# Mutating a nanobody against an NFACT RNA-binding domain protein

A phenylalanine, set between a glycine and two serines in a target loop, lay in the midst of the site examined here. The target was an NFACT RNA-binding domain-containing protein from a viral metagenome, possibly a single domain of it, and the binder was a 122-residue nanobody. Nothing was measured in a laboratory: the structures were computed, and each effect was judged from the predicted interface.

Target sequence: MKKIPRYIESLKSDVIFEVGENAEENFQIIDHSVFTPDDLWFHVQGFSSCHVIAKIHGMELTKKQIHQVVTQGCMLAKQYSRYSYMVNLVVIYTKIKNIKKTDIVGRVYSKEVKSRIL

Starting nanobody: QVQLQESGGGLVQPGGSLRLSCSASGSLSSMKVVGWYRQALGKQRELVANIFSNGITYYIDSVKGRFTISRDNAKNMVYLQMNSLKPEDTAVYFCNAERIYNDPGSDGDDYWGQGTQVTVSS

The two are predicted to dock like this:
């Protein structure tokens, strides 16, 4: 599990991102976020890739600050993916509360997802 | 569920050629991307080449122009033609395939072979 600080200019502070390095860690991110339902979760759409979570639960962020956090989370999800060389890679994100695990590792139900094309 | 098996590795002189093959025990046509990775002794596994279901290919710079990836969906085979081999190409080569699922948040199914050794030595 990597913990990566990213400076958010409009906040004048770092936001911590967690990056799962394998399927077990990706599922641990979902488990540990049960008490932080408003953290943002990021994933490369459809591919097996890391899960990224922005640890923002409990923070009162402006729209501009959220936009900057999302930019950093999407960049991290692409950077740590096996497909970082692709143009137009789609990264999805949502609040972690919108992600539910299934009985199959790597399979989730997701809702209210938004996307960025990088 | 899907098993991948590499073959075609071996010992070759610099400037020589090898053709790696990867057989899949299931339908290769259902895979969004198929590729070859390699791992040299004491190094991390690195991408060599990918071929996507739409036919688009990607190669790392160090193999571009020397290696060609192809797939034969009817035979469930993936190939890596390696020409003008160099000592730095020495590694275990792994076949990889990934199937994607309808739910955008889910990981795909990720399949790996056990690897085949390629040794380029004068």
């Amino acid at each position: 599990m990597k913990k990566i600080p990213r400076y958010i200019e409009s906040l004048k502070s770092d936001v911590i991102f967690e990056v799962g390095e394998n399927a077990e860690e990706n599922f641990q991110i979902i488990d540990h976020s049960v008490f932080t339902p408003d953290d943002l979760w990021f994933h490369v759409q459809g591919f097996s890739s890391c899960h990224v979570i922005a640890k923002i639960h409990g923070m009162e962020l402006t729209k501009k600050q959220i936009h900057q956090v999302v930019t950093q989370g999407c960049m991290l999800a692409k950077q740590y993916s096996r497909y970082s060389y692709m143009v137009n890679l789609v990264v999805i994100y949502t609040k972690i509360k919108n992600i539910k695990k299934t009985d199959i590792v790597g399979r989730v139900y997701s809702k209210e997802v938004k996307s960025r094309i990088l | 569920q899907v098993q991948l098996q590499e073959s075609g590795g071996g010992l070759v002189q610099p400037g020589g050629s090898l053709r790696l093959s990867c057989s899949a025990s299931g339908s290769l046509s259902s895979m969004k991307v198929v590729g070859w990775y390699r791992q040299a002794l004491g190094k991390q596994r690195e991408l060599v080449a990918n071929i996507f279901s739409n036919g688009i290919t990607y190669y790392i710079d160090s193999v571009k122009g020397r290696f060609t990836i192809s797939r034969d969906n009817a035979k469930n085979m993936v190939y890596l033609q390696m020409n003008s081999l160099k000592p730095e190409d020495t590694a275990v080569y792994f076949c990889n395939a990934e199937r994607i699922y309808n739910d955008p948040g889910s990981d795909g199914d990720d399949y790996w072979g056990q690897g085949t050794q390629v040794t380029v030595s004068s």

Residues were numbered sequentially along each chain, not by an antibody scheme. In the starting model, the binder's CDR3 ran along the target loop holding that phenylalanine, F47, and along target residues G106 to S110. CDR2 faced target Y83, Y85 and M86. All mutations were in the binder, and each mutant was made from and compared with the incumbent, the best design up to that point.

## 1. Y58H and D103Y

Y58 in CDR2 rested against target Y85, and D103 in CDR3 hydrogen-bonded to target S110. Replacing both lowered predicted affinity. The mutant could not be placed reliably on the target, so the loss of either contact may have been responsible.

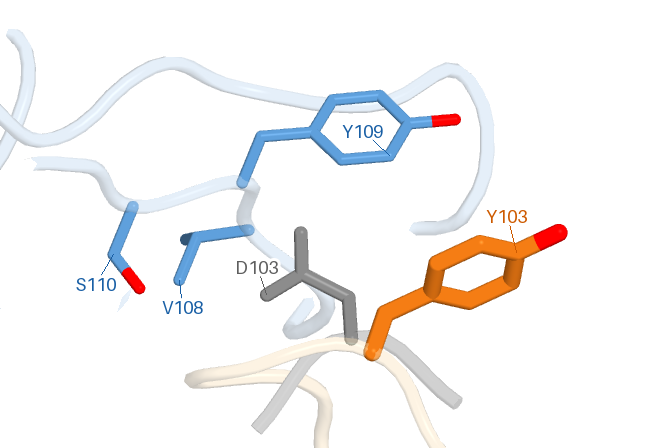
D103Y near target V108, Y109 and S110, with the old side chain gray, the new one orange and target residues blue. Here and below, any dashes link polar atoms that lie close in one sampled model; the text counts only contacts that most of the models share.

## 2. V34A and I100P

V34 in CDR1 had no consistent target contact, while I100 in CDR3 lay against target G46 and F47. The modelled interaction got stronger, and this mutant became the incumbent. A34 also stayed off the target and P100 only grazed target G46, but binder N50 settled against target Y85 and binder D107 gained a hydrogen bond to the target S49 backbone. Proline may have stiffened CDR3 in a useful shape, although neither mutation was tested alone.

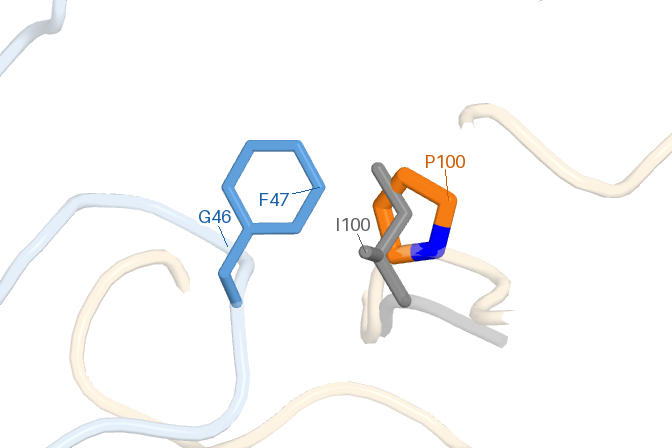
I100P beside target G46 and F47.

## 3. Y58R

Arginine replaced the CDR2 tyrosine that leaned on target Y85. Predicted affinity was lower. R58 kept that contact and added a hydrogen bond to the Y85 backbone, while binder D107 lost its bond to target S49. A flat, rigid ring probably suited the target tyrosine better than a flexible, charged chain.

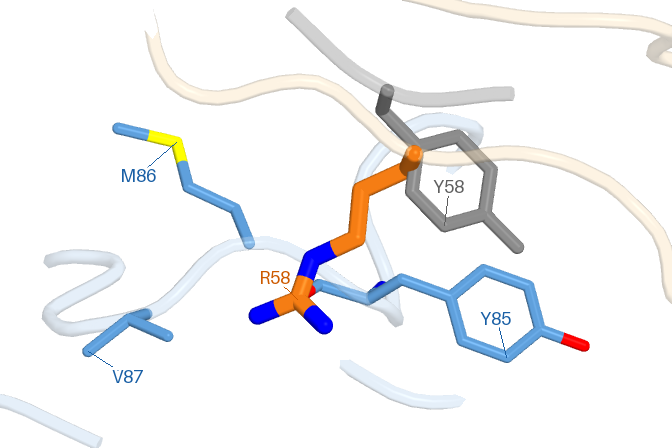
Y58R with target Y85, M86 and V87.

## 4. F52W and D103E

In the incumbent, F52 in CDR2 touched target Y85 and M86, and D103 in CDR3 hydrogen-bonded to target S110. The modelled interaction became much stronger, and both mutations were carried forward. W52 spanned target F47, Y83, Y85 and M86 and hydrogen-bonded to Y85, while E103 bonded to both the side chain and backbone of target S110. The broad indole plausibly filled the aromatic patch and the longer acid reached further, but their shares of the gain were not separated.

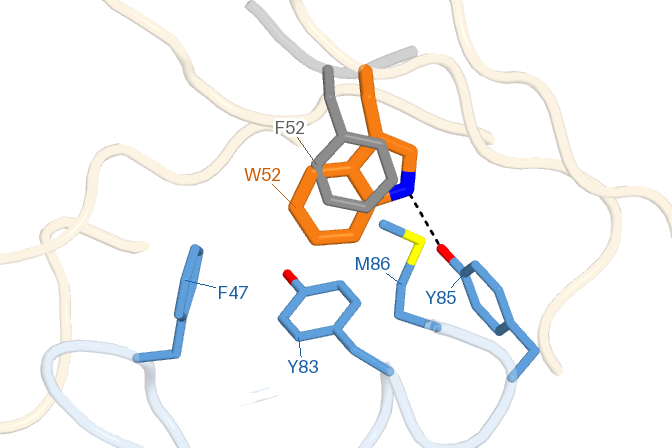
F52W among target F47, Y83, Y85 and M86.

## 5. G108S and D110A

In CDR3, the backbone of G108 hydrogen-bonded to target G46 and S48, while D110 touched target S48 and formed a salt bridge with target R82. Predicted affinity fell sharply, and no dependable binding arrangement emerged. Alanine could not supply the salt bridge, and serine may have crowded the backbone pairing.

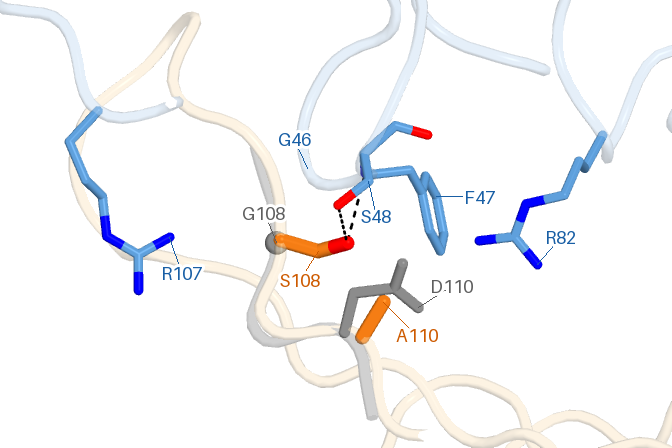
G108S and D110A with target G46, F47, S48, R82 and R107.

## 6. Y58M and G108L

This mutant exchanged the CDR2 ring against target Y85 for methionine, and the CDR3 glycine bonded to target G46 and S48 for leucine. The modelled interaction was far weaker. The binder's position was too uncertain to read contacts, though a bulky leucine where two backbones met was a plausible cause.

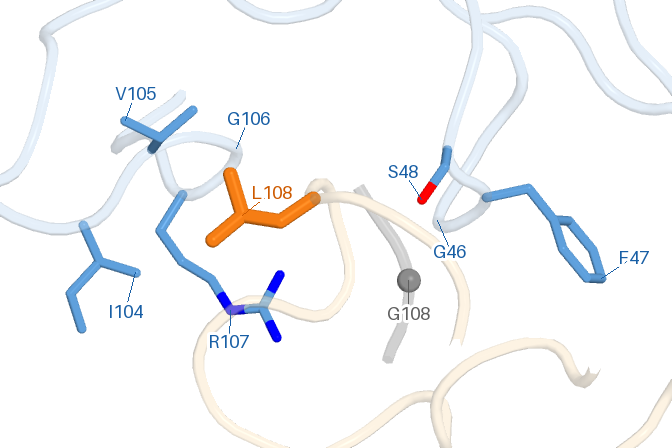
G108L, overlaid on the incumbent's pose, near target G46, F47, S48 and I104 to R107.

## 7. G108Y

Here G108, with its backbone bonds to target G46 and S48, was changed alone. Predicted affinity was much lower, and the model found no convincing placement. This position was therefore enough to cause a large loss, probably because the loop needed glycine's small size or backbone flexibility.

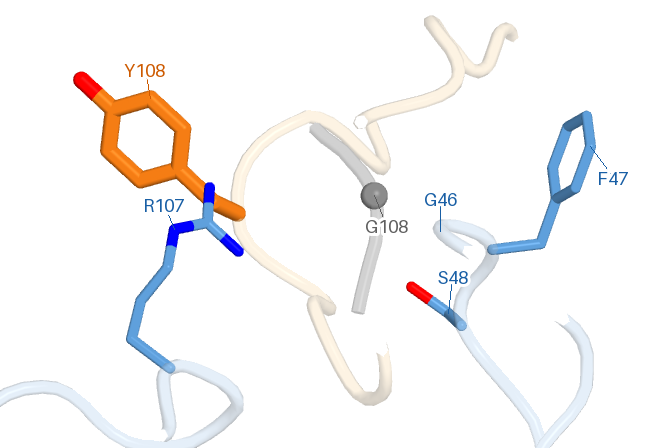
G108Y, overlaid on the incumbent's pose, near target G46, F47, S48 and R107.

## 8. P100D and G108T

P100 in CDR3 now lay against target F47, and G108 paired with the same target loop. With aspartate and threonine in their places, the modelled interaction weakened greatly. No trustworthy complex was obtained. A charge beside a phenyl ring may have been unfavorable, but losing the glycine could have sufficed.

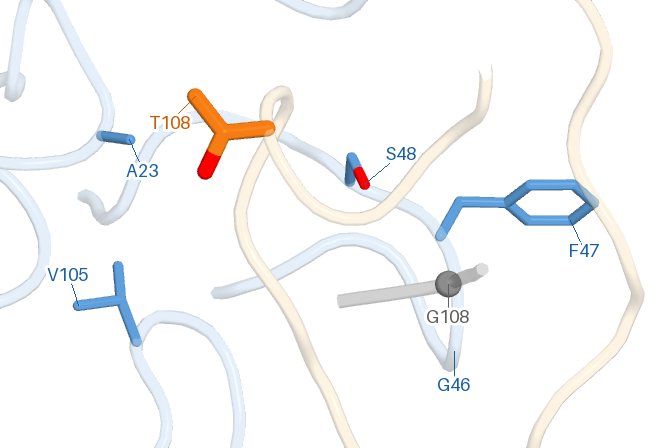
G108T, overlaid on the incumbent's pose, near target A23, G46, F47, S48 and V105.

## 9. V33F

V33 in CDR1, which touched target Y83, was enlarged to phenylalanine. A large drop in predicted affinity followed, with the binder's placement left uncertain. The space beside target Y83 apparently held a small branched side chain but not another ring.

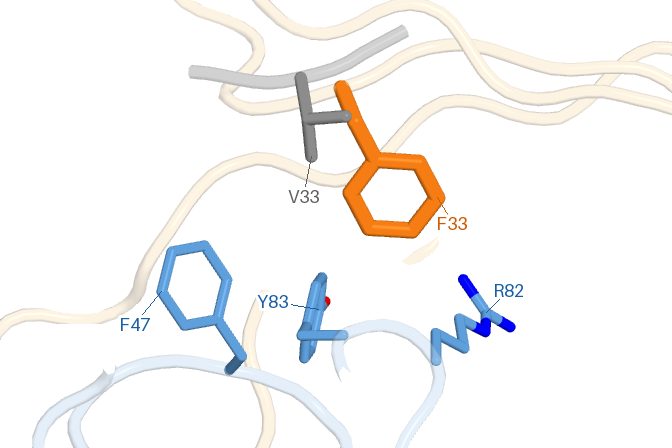
V33F near target F47, R82 and Y83.

## 10. N102K

N102 in CDR3, which had no lasting target contact, became lysine. Predicted affinity was higher, making this mutant the incumbent. K102 made no lasting contact either, but binder P100 gained contact with target G46 and the binder G105 backbone hydrogen-bonded to target H43. The effect may have passed through the loop's shape, since no direct contact explained it.

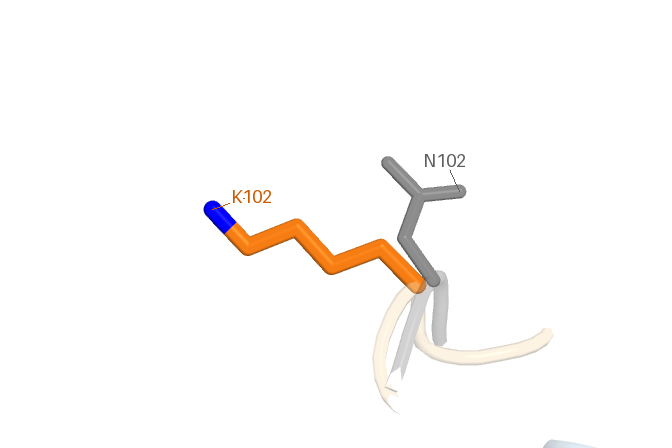
N102K, with no target residue close enough to be drawn.

## 11. N50L and S106K

N50 in CDR2 touched and hydrogen-bonded to target Y85. S106 in CDR3 sat against target R107 and bonded to the target V108 backbone. The double mutant's modelled interaction was much weaker, and its contacts could not be assigned with confidence. Leucine lacked the hydrogen-bonding amide, and lysine brought bulk and positive charge near an arginine, so either may have hurt.

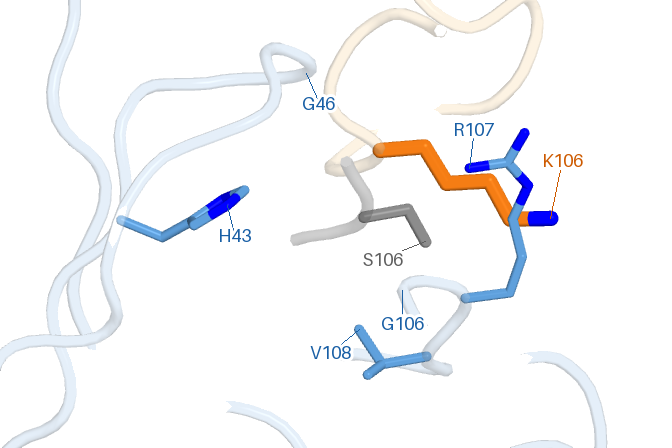
S106K, overlaid on the incumbent's pose, near target H43, G46, G106, R107 and V108.

## 12. S106T and D110E

Each CDR3 residue grew by one carbon: S106, which met target R107 and V108, and D110, the salt-bridge partner of target R82. Predicted affinity was far lower. E110 kept the salt bridge, but T106 bonded to the backbone of target G106 instead of V108. Binder E103 lost both bonds to target S110, and binder P104 left target Q45 for S110. One or both additions seemingly shifted a closely fitted loop.

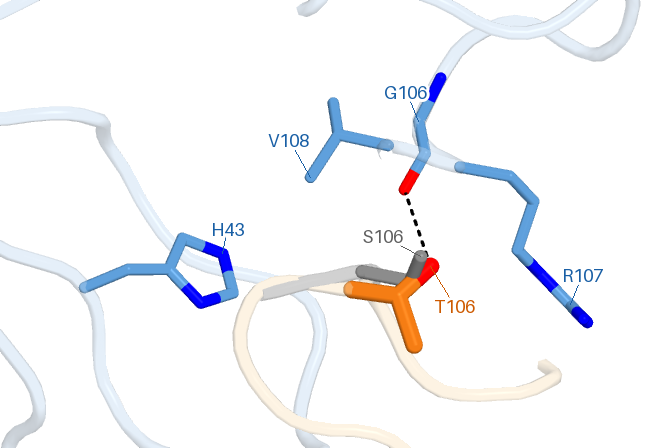
S106T with target H43, G106, R107 and V108.

## 13. G105Y and D107G

In CDR3, the G105 backbone hydrogen-bonded to target H43. D107 also bonded to H43, touched target S48 and G106, and made backbone bonds to target G106 and R107. The modelled interaction got weaker. Y105 lay against target T102 and Y109, but G107 merely brushed the target, and binder E103 lost target S110. The new ring contacts apparently did not repay the lost hydrogen bonds.

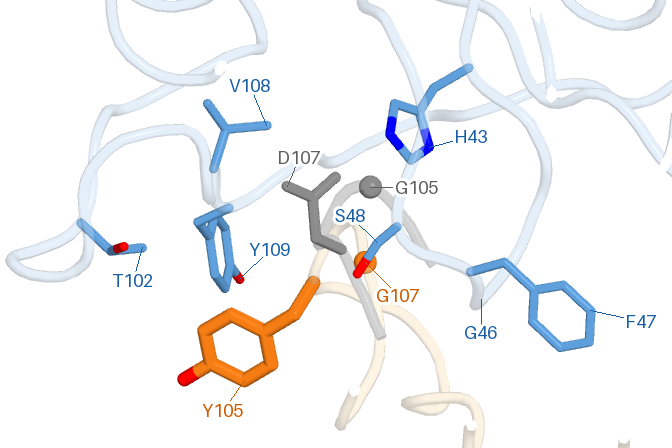
G105Y and D107G with target H43, G46, F47, S48, T102, V108 and Y109.

## 14. Y58L

Leucine replaced the CDR2 tyrosine alongside target Y85. Predicted affinity declined, although L58 still touched Y85. As with arginine, simply keeping the contact was not enough, which suggested a preference for tyrosine's broad ring.

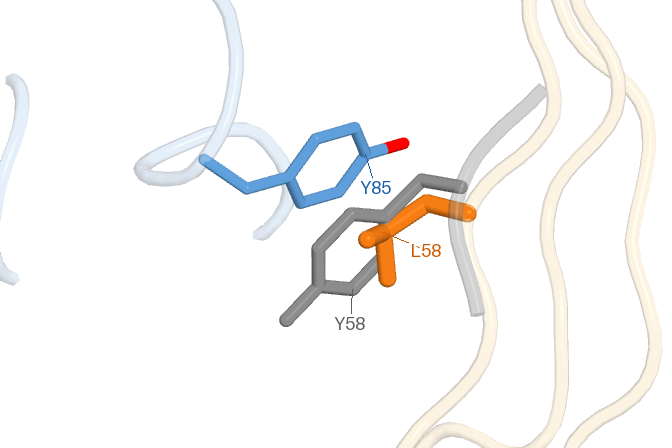
Y58L beside target Y85.

## 15. E103L and P104L

In CDR3, E103 hydrogen-bonded to target S110, while P104 touched target Q45 and I92 and made a backbone bond to target G46. Two leucines gave a weaker modelled interaction. L103 only skimmed target V108. L104 kept target Q45 and bonded through its backbone to target S110, but lost I92 and G46. Removing the acid, the proline's rigidity or both probably loosened the loop tip.

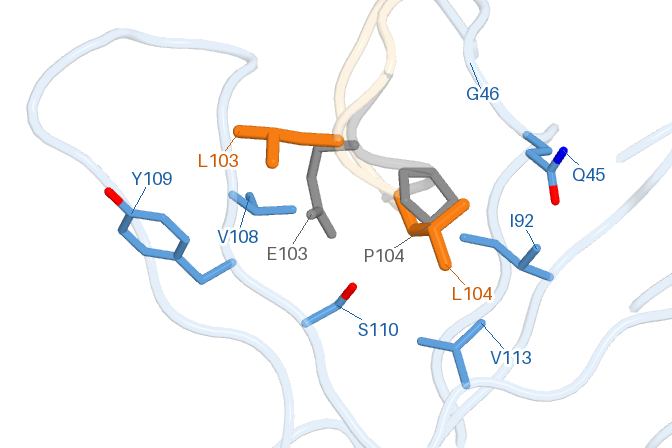
E103L and P104L with target Q45, G46, I92, V108, Y109, S110 and V113.

## 16. G108Y

Tyrosine again replaced the glycine bonded to target G46 and S48, now in the incumbent carrying K102. Predicted affinity was again much lower. This time contacts could be read: Y108 lay against target F47 and S48 and bonded to target R107, but both original backbone bonds were gone. Binder P100, Y101 and E103 each lost a contact too, consistent with a side chain here displacing CDR3.

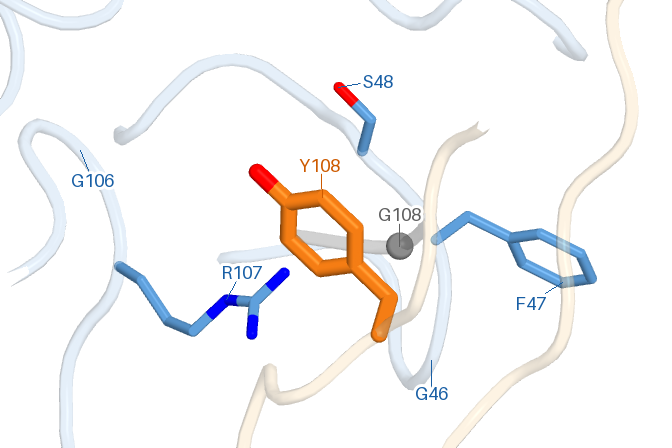
G108Y with target G46, F47, S48, G106 and R107.

## 17. W52Y

W52 in CDR2, which covered target F47, Y83, Y85 and M86, became tyrosine. The modelled interaction weakened markedly. Y52 retained target Y85, including a hydrogen bond, and M86, but no longer reached F47 or Y83. Like the original phenylalanine, a single ring seemed too small to span the whole patch.

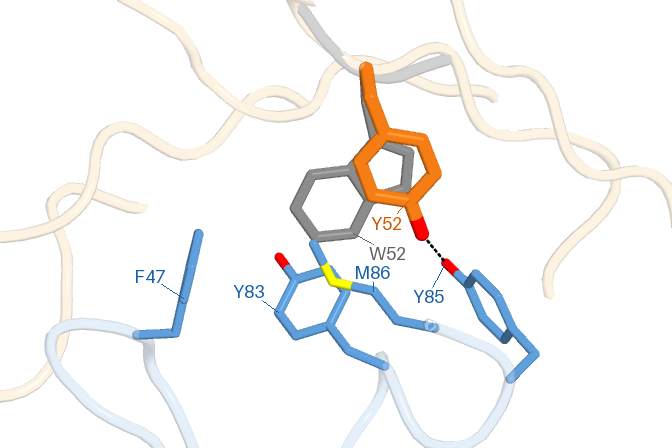
W52Y among target F47, Y83, Y85 and M86.

## 18. D107Q

Glutamine replaced the CDR3 aspartate that engaged target H43, S48, G106 and R107. Predicted affinity was lower. Q107 kept most of these contacts and gained a bond to the target S49 backbone, but neither it nor binder G105 bonded to target H43. Glycine at this position had also lost that bond, suggesting that the histidine was best served by a short acid.

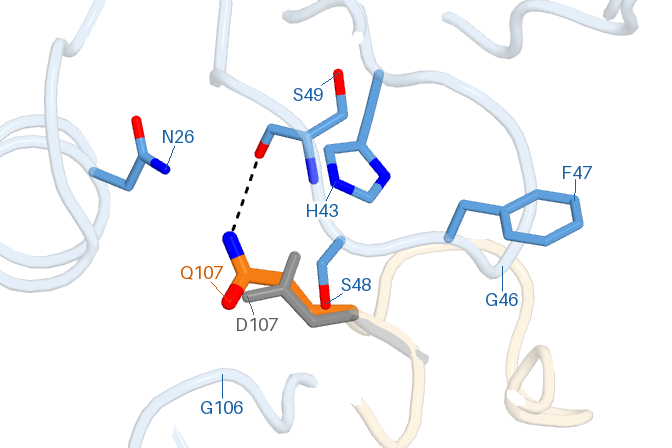
D107Q with target N26, H43, G46, F47, S48, S49 and G106.

## 19. N96T and P100L

In CDR3, N96 made only glancing contact with target R82, and P100 lay against target G46 and F47. The modelled interaction was far weaker, and the binder had no well-defined position. Since the starting design had accommodated isoleucine at 100, bulk alone was an unlikely explanation, and the cause remained unresolved.

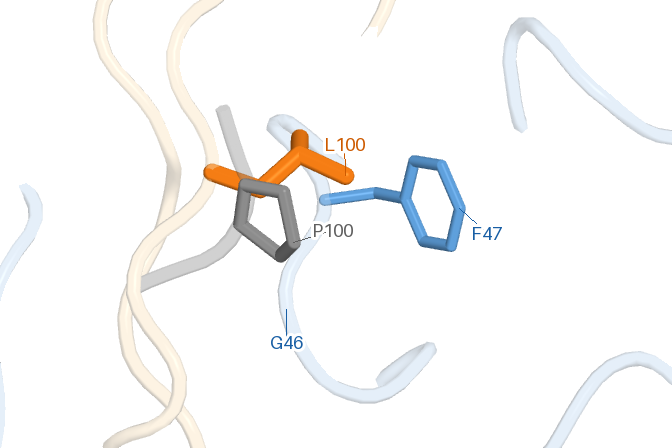
P100L beside target G46 and F47.

## The final design and what the predictions favored

The best design was mutant 10, carrying V34A, F52W, I100P, N102K and D103E. Its interface was modelled with confidence, and its predicted affinity was much higher than that of the starting nanobody.

Final nanobody: QVQLQESGGGLVQPGGSLRLSCSASGSLSSMKVAGWYRQALGKQRELVANIWSNGITYYIDSVKGRFTISRDNAKNMVYLQMNSLKPEDTAVYFCNAERPYKEPGSDGDDYWGQGTQVTVSS

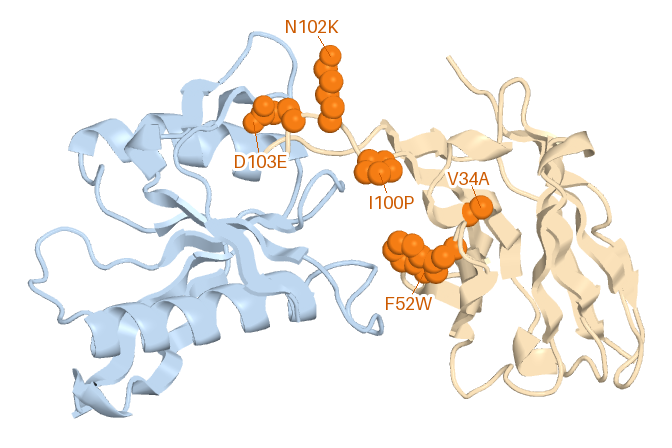
The final complex, with the target pale blue, the binder pale orange and side chains that differ from the start as orange spheres.

At the aromatic patch of target F47, Y83, Y85 and M86, the predictions favored a tryptophan at binder position 52, flanked by tyrosine at 58 and a small valine at 33. Binder N50 added a hydrogen bond to target Y85.

Along the rest of the site, they favored a closely fitted, polar CDR3. Glycine at binder 108 allowed backbone bonds to target G46 and S48, aspartate at 107 engaged target H43, and glutamate at 103 reached target S110. Binder E98 and D110 paired with target R82, and binder D109 with target R107, although none of these salt bridges was tested alone. Lysine at binder 102 helped without steady contact. The prolines at 100 and 104, G105 and S106 also belonged to the best loop, but were changed only in pairs with other residues.

The predictions argued against any tested side chain at binder 108, a ring at 33, a smaller ring at 52, a non-aromatic residue at 58, and giving up the loop's hydrogen bonds for added hydrophobic bulk.